The target is a bacterial YCII-related domain-containing protein.

Target sequence: MPDFMFVYHGGKPPESQEAIDKAMAAWGKWMQDHGPALTDAGNPVGMSKTVTSSGTTDNGGANPVSGYSIVSAADIAEACRIASSNPMVAGGGSVEVAEIVPISM

Starting antibody Fv, numbered sequentially along each chain: VH: QVQLQQSGAELVKPGASVKLSCKASGYTFTDFDMYWVKQRPGQGLEWIGEIDPEDGKTNFNEKFKSKATLTVDKSSSTAYMQLSSLTSEDSAVYYCTRDVFFQYWGQGTLVTVSA VL: DIQMTQSPASLSVSVGETVTITCRASENVLILLAWYQQKQGKSPQLLVYAASILKDGVPSRFSGSGSGTQYSLKINSLQSEDFGSYYCQHNYSPPLTFGGGTKLEIK

This is the structural model for those sequences.
């Protein structure tokens, strides 16, 4: 069964303890609801940098990554259905869903 | 300040039923699932089940599915657990706790089943 | 069902010592693991969630670690208020089972 990278973008920091609790509960519930599909629950990430032939810029340009997960699904349509209930979507961020293509060297 | 206030201790006879309450305050009751946990004296902890207070949807530990019934009253921000067909094995402290990480716990309700 | 095997069952230590409590899951729980402290006569209290994240207000002498099936709670420089019982629990997939507990007693 293919794996898909969920790349999280955006989202707003919670402004209160109740908002922190609600975000934490929403992430916990999403992971519990999709536990068998999670290959890697993932992590938030810090500030990013983008390196090109012309140098290094901060924050991945206009759309910095804020975290990731790895999800197993039959196809990209199913992966997107799993992503649609992810708390990043309700929180004003987004989930970029990309199939991981294994490469044998 | 989040508080979960549970009903008082119960002394009940075998075969009876009891209904325990857990009144929530200090937060939006419908935003978080409510969980119930059993602890027998000197023993560990067992998850009983959970209820989504928004729509009343429940999920149970199979061990407790025929023993426990979970309900909510949104207007009073109160969760309930009814335990039926009580036996001595049901003598325990019962806790309510909020959300999937069990962040906030009630003070517990002691149920004693005695002939 | 996922069984949580917690060790040791009890531990007698002095204030100022460092202790480690371990918890093994029968299946991968993907860091969806919590640690609770229960003092005598009180309800359990959350210490650590997601294997390693301290709940606000928990002293920094507590730390959680692990992944997959193996997890640990470490208490550095133990204080007198740390004695009591400790439980791990997974929140990966129902039923949400607990470890058998570790009773931490003063030597």
């Amino acid at each position: 069964m293919p794996d898909f990278m969920f790349v999280y973008h955006g989202g707003k920091p919670p402004e209160s303890q109740e908002a922190i609790d609600k975000a934490m509960a929403a992430w916990g519930k999403w992971m519990q609801d999709h536990g068998p599909a999670l290959t890697d629950a993932g992590n938030p990430v810090g500030m990013s940098k983008t390196v090109t032939s012309s140098g290094t810029t901060d924050n991945g340009g206009a759309n910095p990554v804020s975290g990731y997960s790895i999800v197993s699904a039959a196809d990209i349509a199913e992966a997107c259905r799993i992503a649609s209930s992810n708390p990043m979507v309700a929180g004003g961020g987004s989930v970029e869903v990309a199939e991981i293509v294994p490469i044998s060297m | 300040q989040v508080q979960l206030q549970q009903s008082g201790a119960e002394l009940v006879k075998p075969g009876a039923s009891v209904k325990l309450s857990c009144k929530a305050s200090g937060y939006t009751f419908t935003d978080f699932d409510m969980y119930w946990v059993k602890q027998r004296p000197g023993q560990g902890l067992e998850w009983i089940g959970e209820i989504d207070p928004e729509d009343g949807k429940t999920n149970f530990n199979e061990k407790f599915k025929s023993k426990a019934t979970l309900t909510v009253d949104k207007s009073s921000s109160t969760a309930y657990m009814q335990l039926s067909s009580l036996t001595s094995e049901d003598s325990a402290v019962y806790y309510c706790t909020r959300d999937v990480f069990f962040q906030y716990w009630g003070q517990g309700t002691l149920v004693t089943v005695s002939a | 069902d996922i069984q949580m095997t917690q060790s040791p069952a009890s531990l007698s230590v002095s204030v100022g010592e460092t202790v480690t409590i371990t918890c093994r899951a029968s299946e991968n729980v993907l860091i969806l693991l919590a640690w609770y402290q229960q003092k005598q006569g009180k309800s359990p209290q959350l210490l650590v969630y997601a294997a390693s994240i301290l709940k606000d207000g928990v002293p920094s002498r507590f730390s959680g670690s692990g992944s997959g099936t193996q997890y640990s709670l470490k208490i550095n420089s133990l204080q007198s208020e740390d004695f009591g019982s400790y439980y791990c629990q997974h929140n990966y997939s129902p039923p949400l089972t607990f470890g058998g507990g570790t009773k931490l007693e003063i030597k």

All structures and binding effects described here are computed predictions that have not been tested experimentally.

## Design 1: heavy-chain D31N

Heavy-chain D31, in CDR-H1, formed a salt bridge with target K22 but also lay near the negative charge of target E18. Carrying D31N, the antibody was predicted to bind better than the starting design.

The asparagine hydrogen-bonded to E18 and still rested against K22. Replacing a repulsion with a hydrogen bond was apparently worth more than the salt bridge. This design became the baseline.

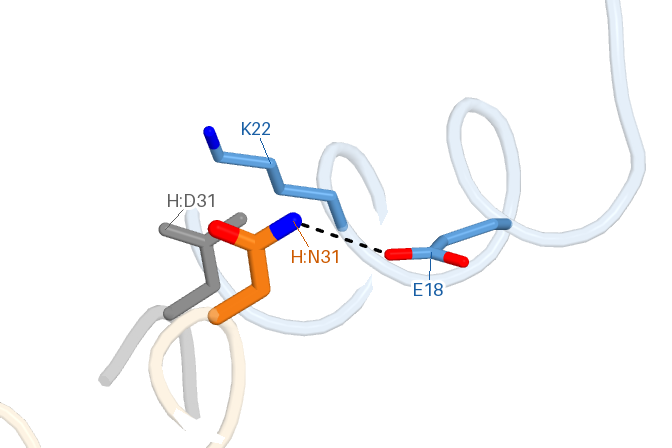
Heavy-chain D31N beside target E18 and K22, with the old side chain in gray, the new one in orange and target residues in blue. In every panel, a dashed line is a polar contact in that particular model; the discussion ignores those that don't recur across predictions.

## Design 2: heavy-chain D33T + light-chain L32F

In the baseline, heavy-chain D33 only grazed target K29, while light-chain L32 packed against target M31. With D33T + L32F, binding was expected to decrease.

The phenylalanine reached target L38 and A41 as well as M31, but the threonine made no lasting contact. Removing an acid near K29 or crowding in a ring may have outweighed the wider packing. Neither change was kept.

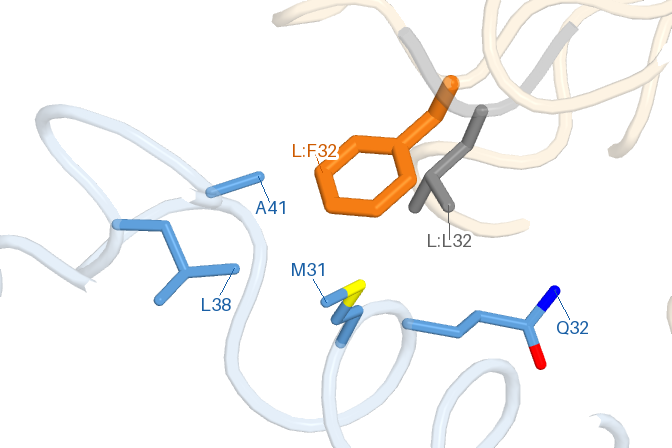
Light-chain L32F with target M31, Q32, L38 and A41.

## Design 3: heavy-chain N31D + light-chain L30T

Heavy-chain N31 hydrogen-bonded to target E18 and touched K22, and light-chain L30 lay against target L38. Given N31D + L30T, the antibody was modeled to bind less readily.

The salt bridge to K22 returned, along with the like charge near E18. Heavy-chain T28 lost its backbone hydrogen bond to E18, heavy-chain V100 lost its packing on target A25, and the new threonine hardly reached L38. Renewed repulsion would fit Design 1, though poorer light-chain packing may have contributed. The baseline stood.

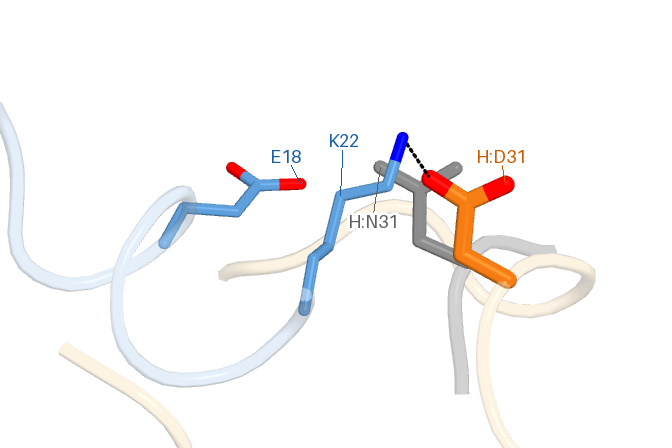
Heavy-chain N31D with target E18 and K22.

## Design 4: heavy-chain N31L + light-chain Y92N

This design altered heavy-chain N31, the partner of target E18 and K22, and light-chain Y92, which covered target G35 and P36. The predicted effect of N31L + Y92N on binding was negative.

Leucine packed against E18 and K22 but had no side-chain hydrogen bond to offer. The new asparagine merely brushed target Q32 and G35. Either the missing hydrogen bond or the missing ring could explain the decline, and both changes were dropped.

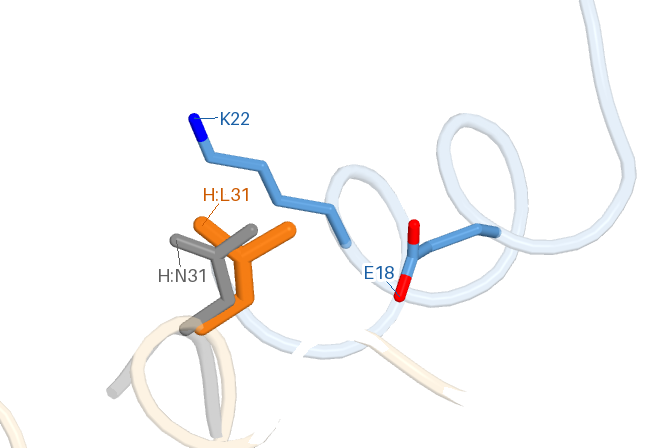
Heavy-chain N31L with target E18 and K22.

## Design 5: heavy-chain G26A

Heavy-chain G26, in CDR-H1, made only glancing contact with target E18. Under G26A, the computed affinity hardly moved.

Alanine was just as peripheral, so its added methyl group probably found little to pack against. The baseline kept glycine.

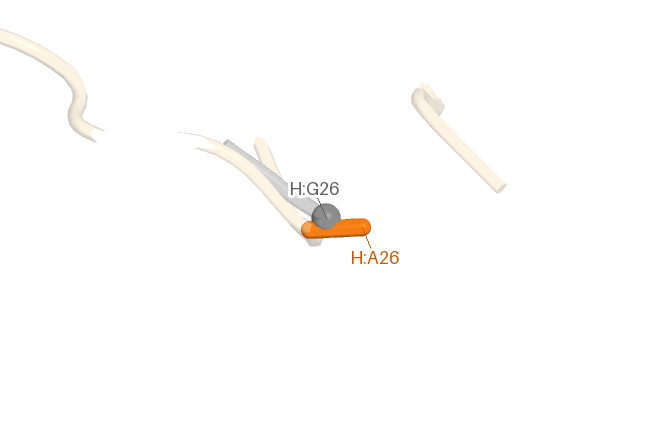
Heavy-chain G26A, with no target residue close enough to be drawn.

## Design 6: heavy-chain Y27R + light-chain L32I

Heavy-chain Y27 scarcely touched target E18, and light-chain L32 rested on target M31. The models suggested that Y27R + L32I left affinity far lower.

The antibody could no longer be placed reliably on the target, so no contacts could explain the loss. Arginine near a glutamate looks attractive, but a long, charged side chain here might disturb CDR-H1. This design could not separate the two changes, and neither was retained.

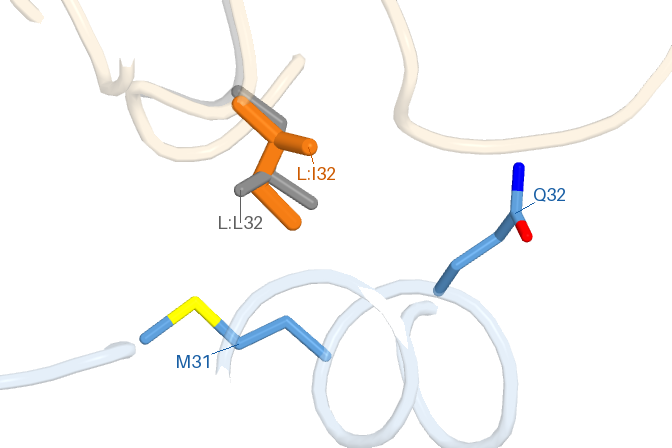
Light-chain L32I with target M31 and Q32.

## Design 7: heavy-chain F101M

Heavy-chain F101, in CDR-H3, lay across the helical target residues M24, A25 and G28. Carrying F101M, the antibody was predicted to bind much like the baseline.

Methionine kept only a faint contact with M24. The contacts do not explain why the lost packing cost so little. Phenylalanine stayed in place.

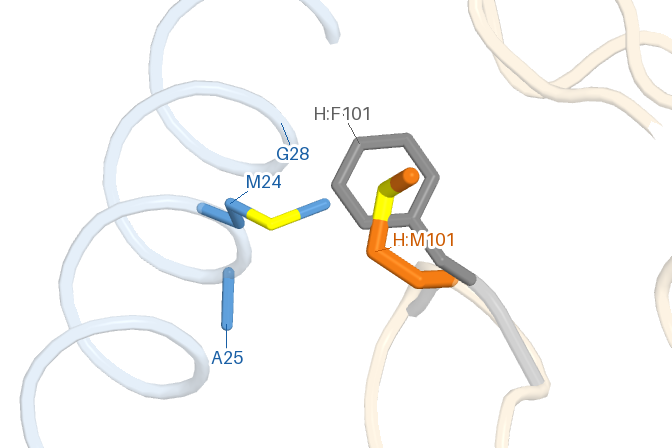
Heavy-chain F101M with target M24, A25 and G28.

## Design 8: heavy-chain V100I + Q103D

In CDR-H3, heavy-chain V100 packed against target A25 and G28, while heavy-chain Q103 skimmed target D21 and M24. With V100I + Q103D, binding was expected to increase greatly over the baseline.

Isoleucine kept the valine's contacts and extended to target K29 and Q32. The aspartate sat near the like charge of D21, which would ordinarily be unfavorable. Fuller packing along the helix is therefore the more plausible source of the gain, although neither change was tried alone. Both entered the baseline.

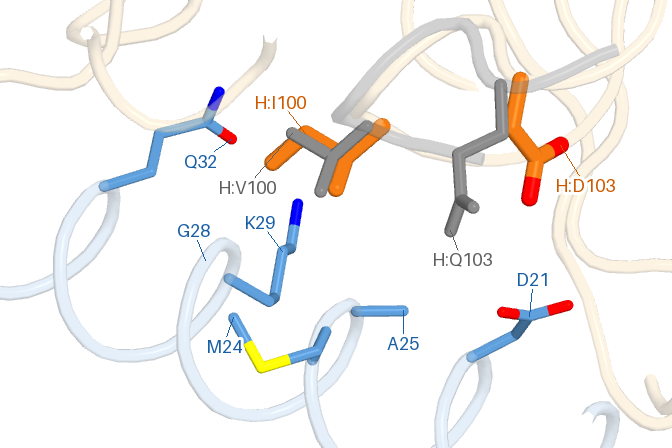
Heavy-chain V100I + Q103D with target D21, M24, A25, G28, K29 and Q32.

## Design 9: light-chain L32I + Y92Q

Light-chain L32 contacted target M31, and light-chain Y92 lay over target G35. Given L32I + Y92Q, the antibody was modeled to bind less readily.

Isoleucine still met M31, but glutamine only grazed target M31, Q32 and G35. Light-chain N91 gained a hydrogen bond to Q32, while heavy-chain I100 and F101 lost their packing on target Q32 and M24, respectively. Glycine leaves the helix backbone open to a flat ring, so losing the tyrosine may have mattered, as it may have in Design 4. The baseline was unchanged.

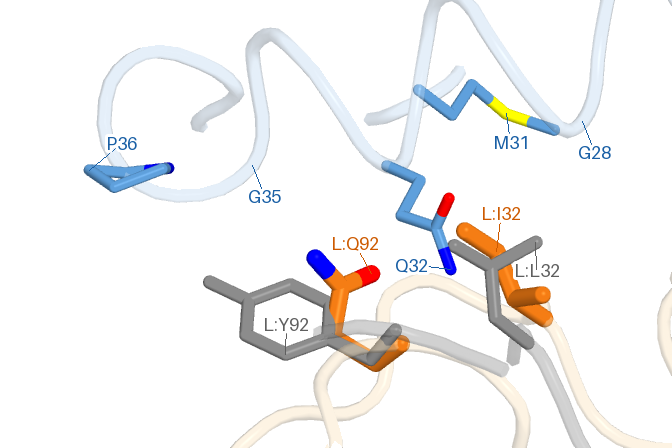
Light-chain L32I + Y92Q with target G28, M31, Q32, G35 and P36.

## Design 10: heavy-chain Y27K

Heavy-chain Y27, still only just reaching target E18, was now changed on its own. The predicted effect of Y27K on binding was strongly negative.

As in Design 6, no dependable bound arrangement emerged. Here a basic residue at this position was enough to cause the loss, perhaps by unsettling the loop that presents heavy-chain T28, N31 and F32 to the target. Tyrosine was retained.

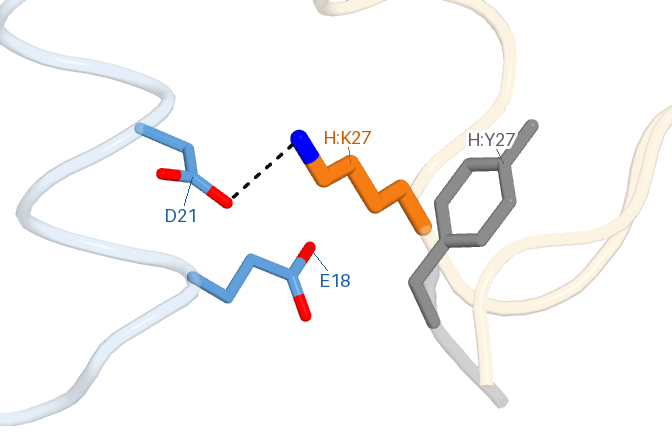
Heavy-chain Y27K with target E18 and D21.

## Design 11: heavy-chain D99S + F101W

Heavy-chain D99 packed against target A25, and heavy-chain F101 against target M24. Under D99S + F101W, the computed affinity moved upward.

Tryptophan covered target M24 and G28 and hydrogen-bonded to the M24 backbone. Serine made little contact with A25, and light-chain D56 came to rest on target Q17. The indole offers both a broad surface and an NH donor that phenylalanine lacks, which probably helped, though removing the acid may also have contributed. Both changes were carried forward.

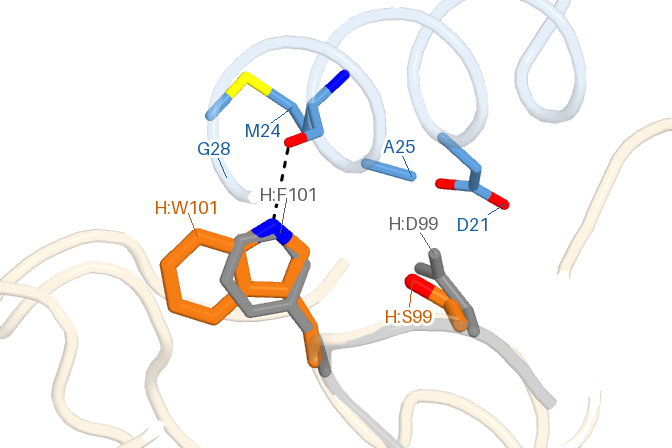
Heavy-chain D99S + F101W with target D21, M24, A25 and G28.

## Design 12: heavy-chain N31D + I100F

Heavy-chain N31 now hydrogen-bonded to target E18 and K22, and heavy-chain I100 spanned target A25, G28, K29 and Q32. It seemed that N31D + I100F left the predicted affinity about where it was.

Phenylalanine touched the same residues as isoleucine, and aspartate again combined a K22 salt bridge with a like charge near E18. The ring may have offset a penalty from the aspartate, or both effects may have been small in this setting. Neither change was adopted.

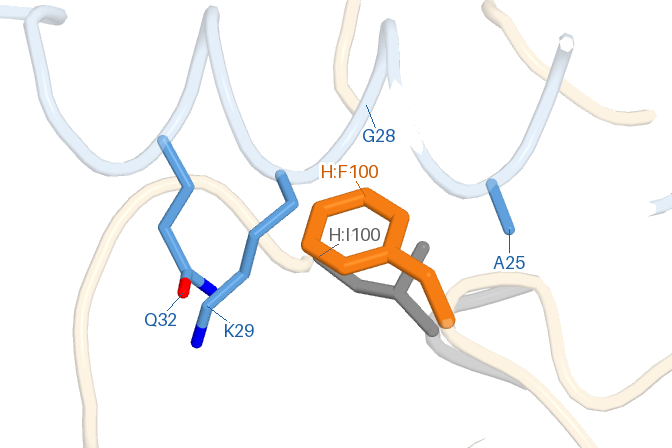
Heavy-chain I100F with target A25, G28, K29 and Q32.

## Design 13: heavy-chain S99L + D103S

Heavy-chain S99 lightly touched target A25, and heavy-chain D103 sat near the like charge of target D21. Carrying S99L + D103S, the antibody was predicted to bind far worse than the baseline.

Leucine packed against D21, and the new serine brushed target M24. Elsewhere, the heavy chain lost the N31 hydrogen bond to target K22, the E50 salt bridge to target K29 and the I100 contact with A25. The bulky leucine may have shifted the heavy chain on the helix, or D103 may have had a role that its contacts did not reveal. The pair was discarded.

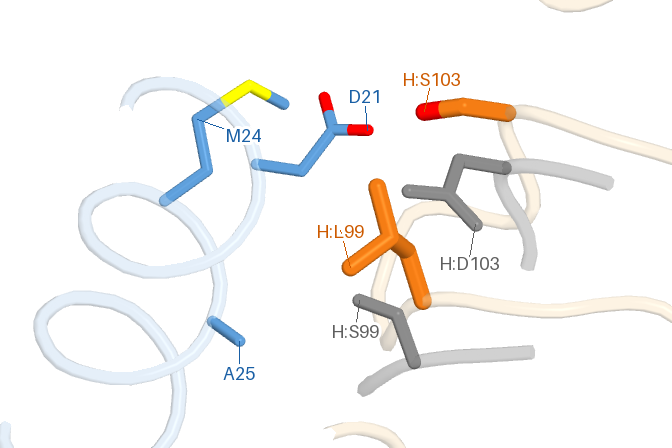
Heavy-chain S99L + D103S with target D21, M24 and A25.

## Design 14: heavy-chain W101L + light-chain L30R

Heavy-chain W101 lay on target M24 and G28 and bonded to the M24 backbone, while light-chain L30 met target L38. With W101L + L30R, binding was expected to decrease.

Leucine kept the M24 packing but lost the hydrogen bond and the G28 contact. Arginine only skirted target G35, P36 and L38. Light-chain P94 gained contact with target Q32, and light-chain D56 left target Q17. Losing the indole and placing a charge beside hydrophobic L38 were both plausible costs. The baseline stood.

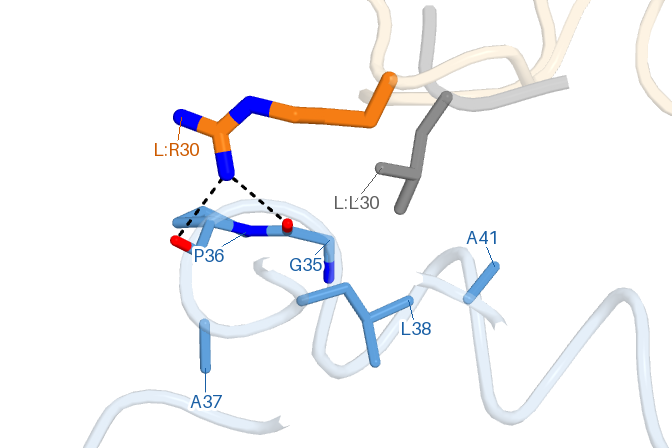
Light-chain L30R with target G35, P36, A37, L38 and A41.

## Design 15: light-chain Y49S

Light-chain Y49, a framework residue, packed against target M24. Given Y49S, the antibody was modeled to bind about as before.

Serine hardly reached M24, and light-chain D56 lost contact with target Q17. However, light-chain I53 now packed on M24 and heavy-chain D33 formed a salt bridge with target K29, which may have compensated. The change was not kept.

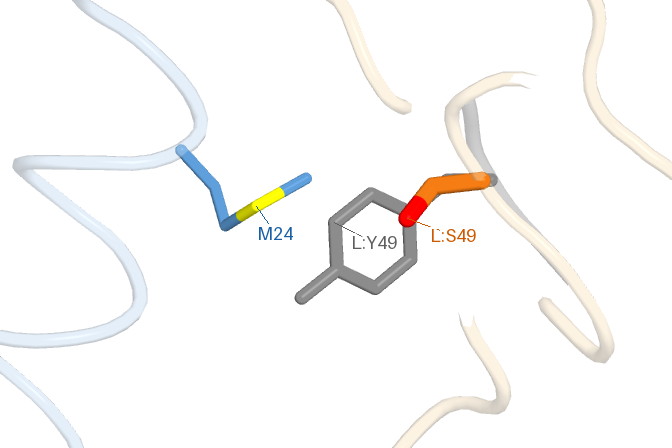
Light-chain Y49S with target M24.

## Design 16: heavy-chain Y27G

This change removed the side chain of heavy-chain Y27, a residue in marginal contact with target E18. The predicted effect of Y27G on binding was roughly neutral.

Glycine stayed at the fringe of E18, although heavy-chain N31 lost its hydrogen bond to target K22. Since the ring appeared dispensable, the earlier losses at this position more likely came from introducing a long, basic side chain than from removing tyrosine. The baseline kept Y27.

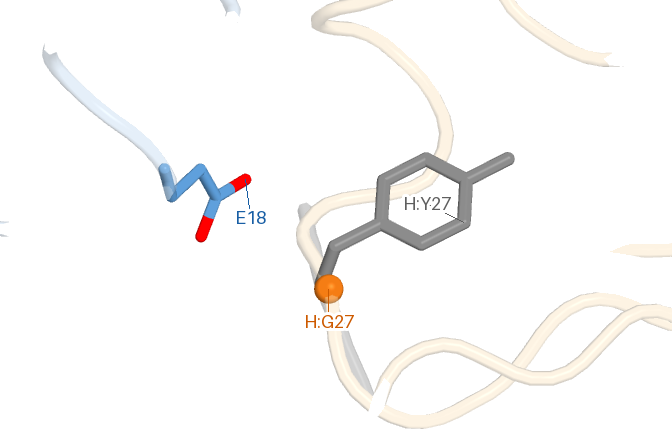
Heavy-chain Y27G with target E18.

## What the predictions favor

Design 11 was the best overall. It carried heavy-chain D31N + D99S + V100I + F101W + Q103D with the original light chain, and was predicted to bind far better than the start, through a confidently modeled interface.

Final sequence: VH: QVQLQQSGAELVKPGASVKLSCKASGYTFTNFDMYWVKQRPGQGLEWIGEIDPEDGKTNFNEKFKSKATLTVDKSSSTAYMQLSSLTSEDSAVYYCTRSIWFDYWGQGTLVTVSA VL: DIQMTQSPASLSVSVGETVTITCRASENVLILLAWYQQKQGKSPQLLVYAASILKDGVPSRFSGSGSGTQYSLKINSLQSEDFGSYYCQHNYSPPLTFGGGTKLEIK

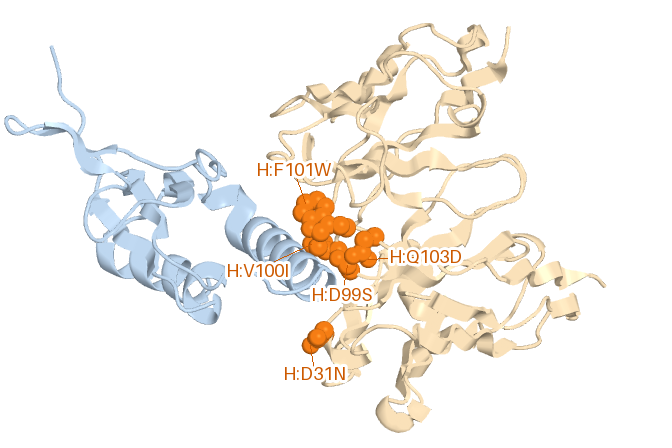
The whole final complex, with the target in pale blue, the antibody in pale orange and the side chains that differ from the start as orange spheres.

The predictions favor substantial hydrophobic side chains against the target's helical surface from M24 to Q32, where the small A25 and G28 leave room. Isoleucine suits heavy-chain position 100, with phenylalanine a possible alternative. Tryptophan at heavy-chain 101 adds a backbone hydrogen bond, alongside a small serine at 99. These CDR-H3 gains came from paired changes, so each residue's share is uncertain.

Near the opposite charges of target E18 and K22, the models prefer a neutral hydrogen-bonding residue, asparagine, at heavy-chain 31. Heavy-chain T28 and F32 support that patch, and salt bridges join heavy-chain R98 to target D21 and heavy-chain E50 to target K29, though none of these was varied. On the evidence of paired changes, light-chain L30, L32 and Y92 are best left as nonpolar or aromatic cover for target L38, M31 and G35.

The predictions argue most strongly against a basic residue at heavy-chain 27, and against a bulky leucine at heavy-chain 99 combined with the loss of D103.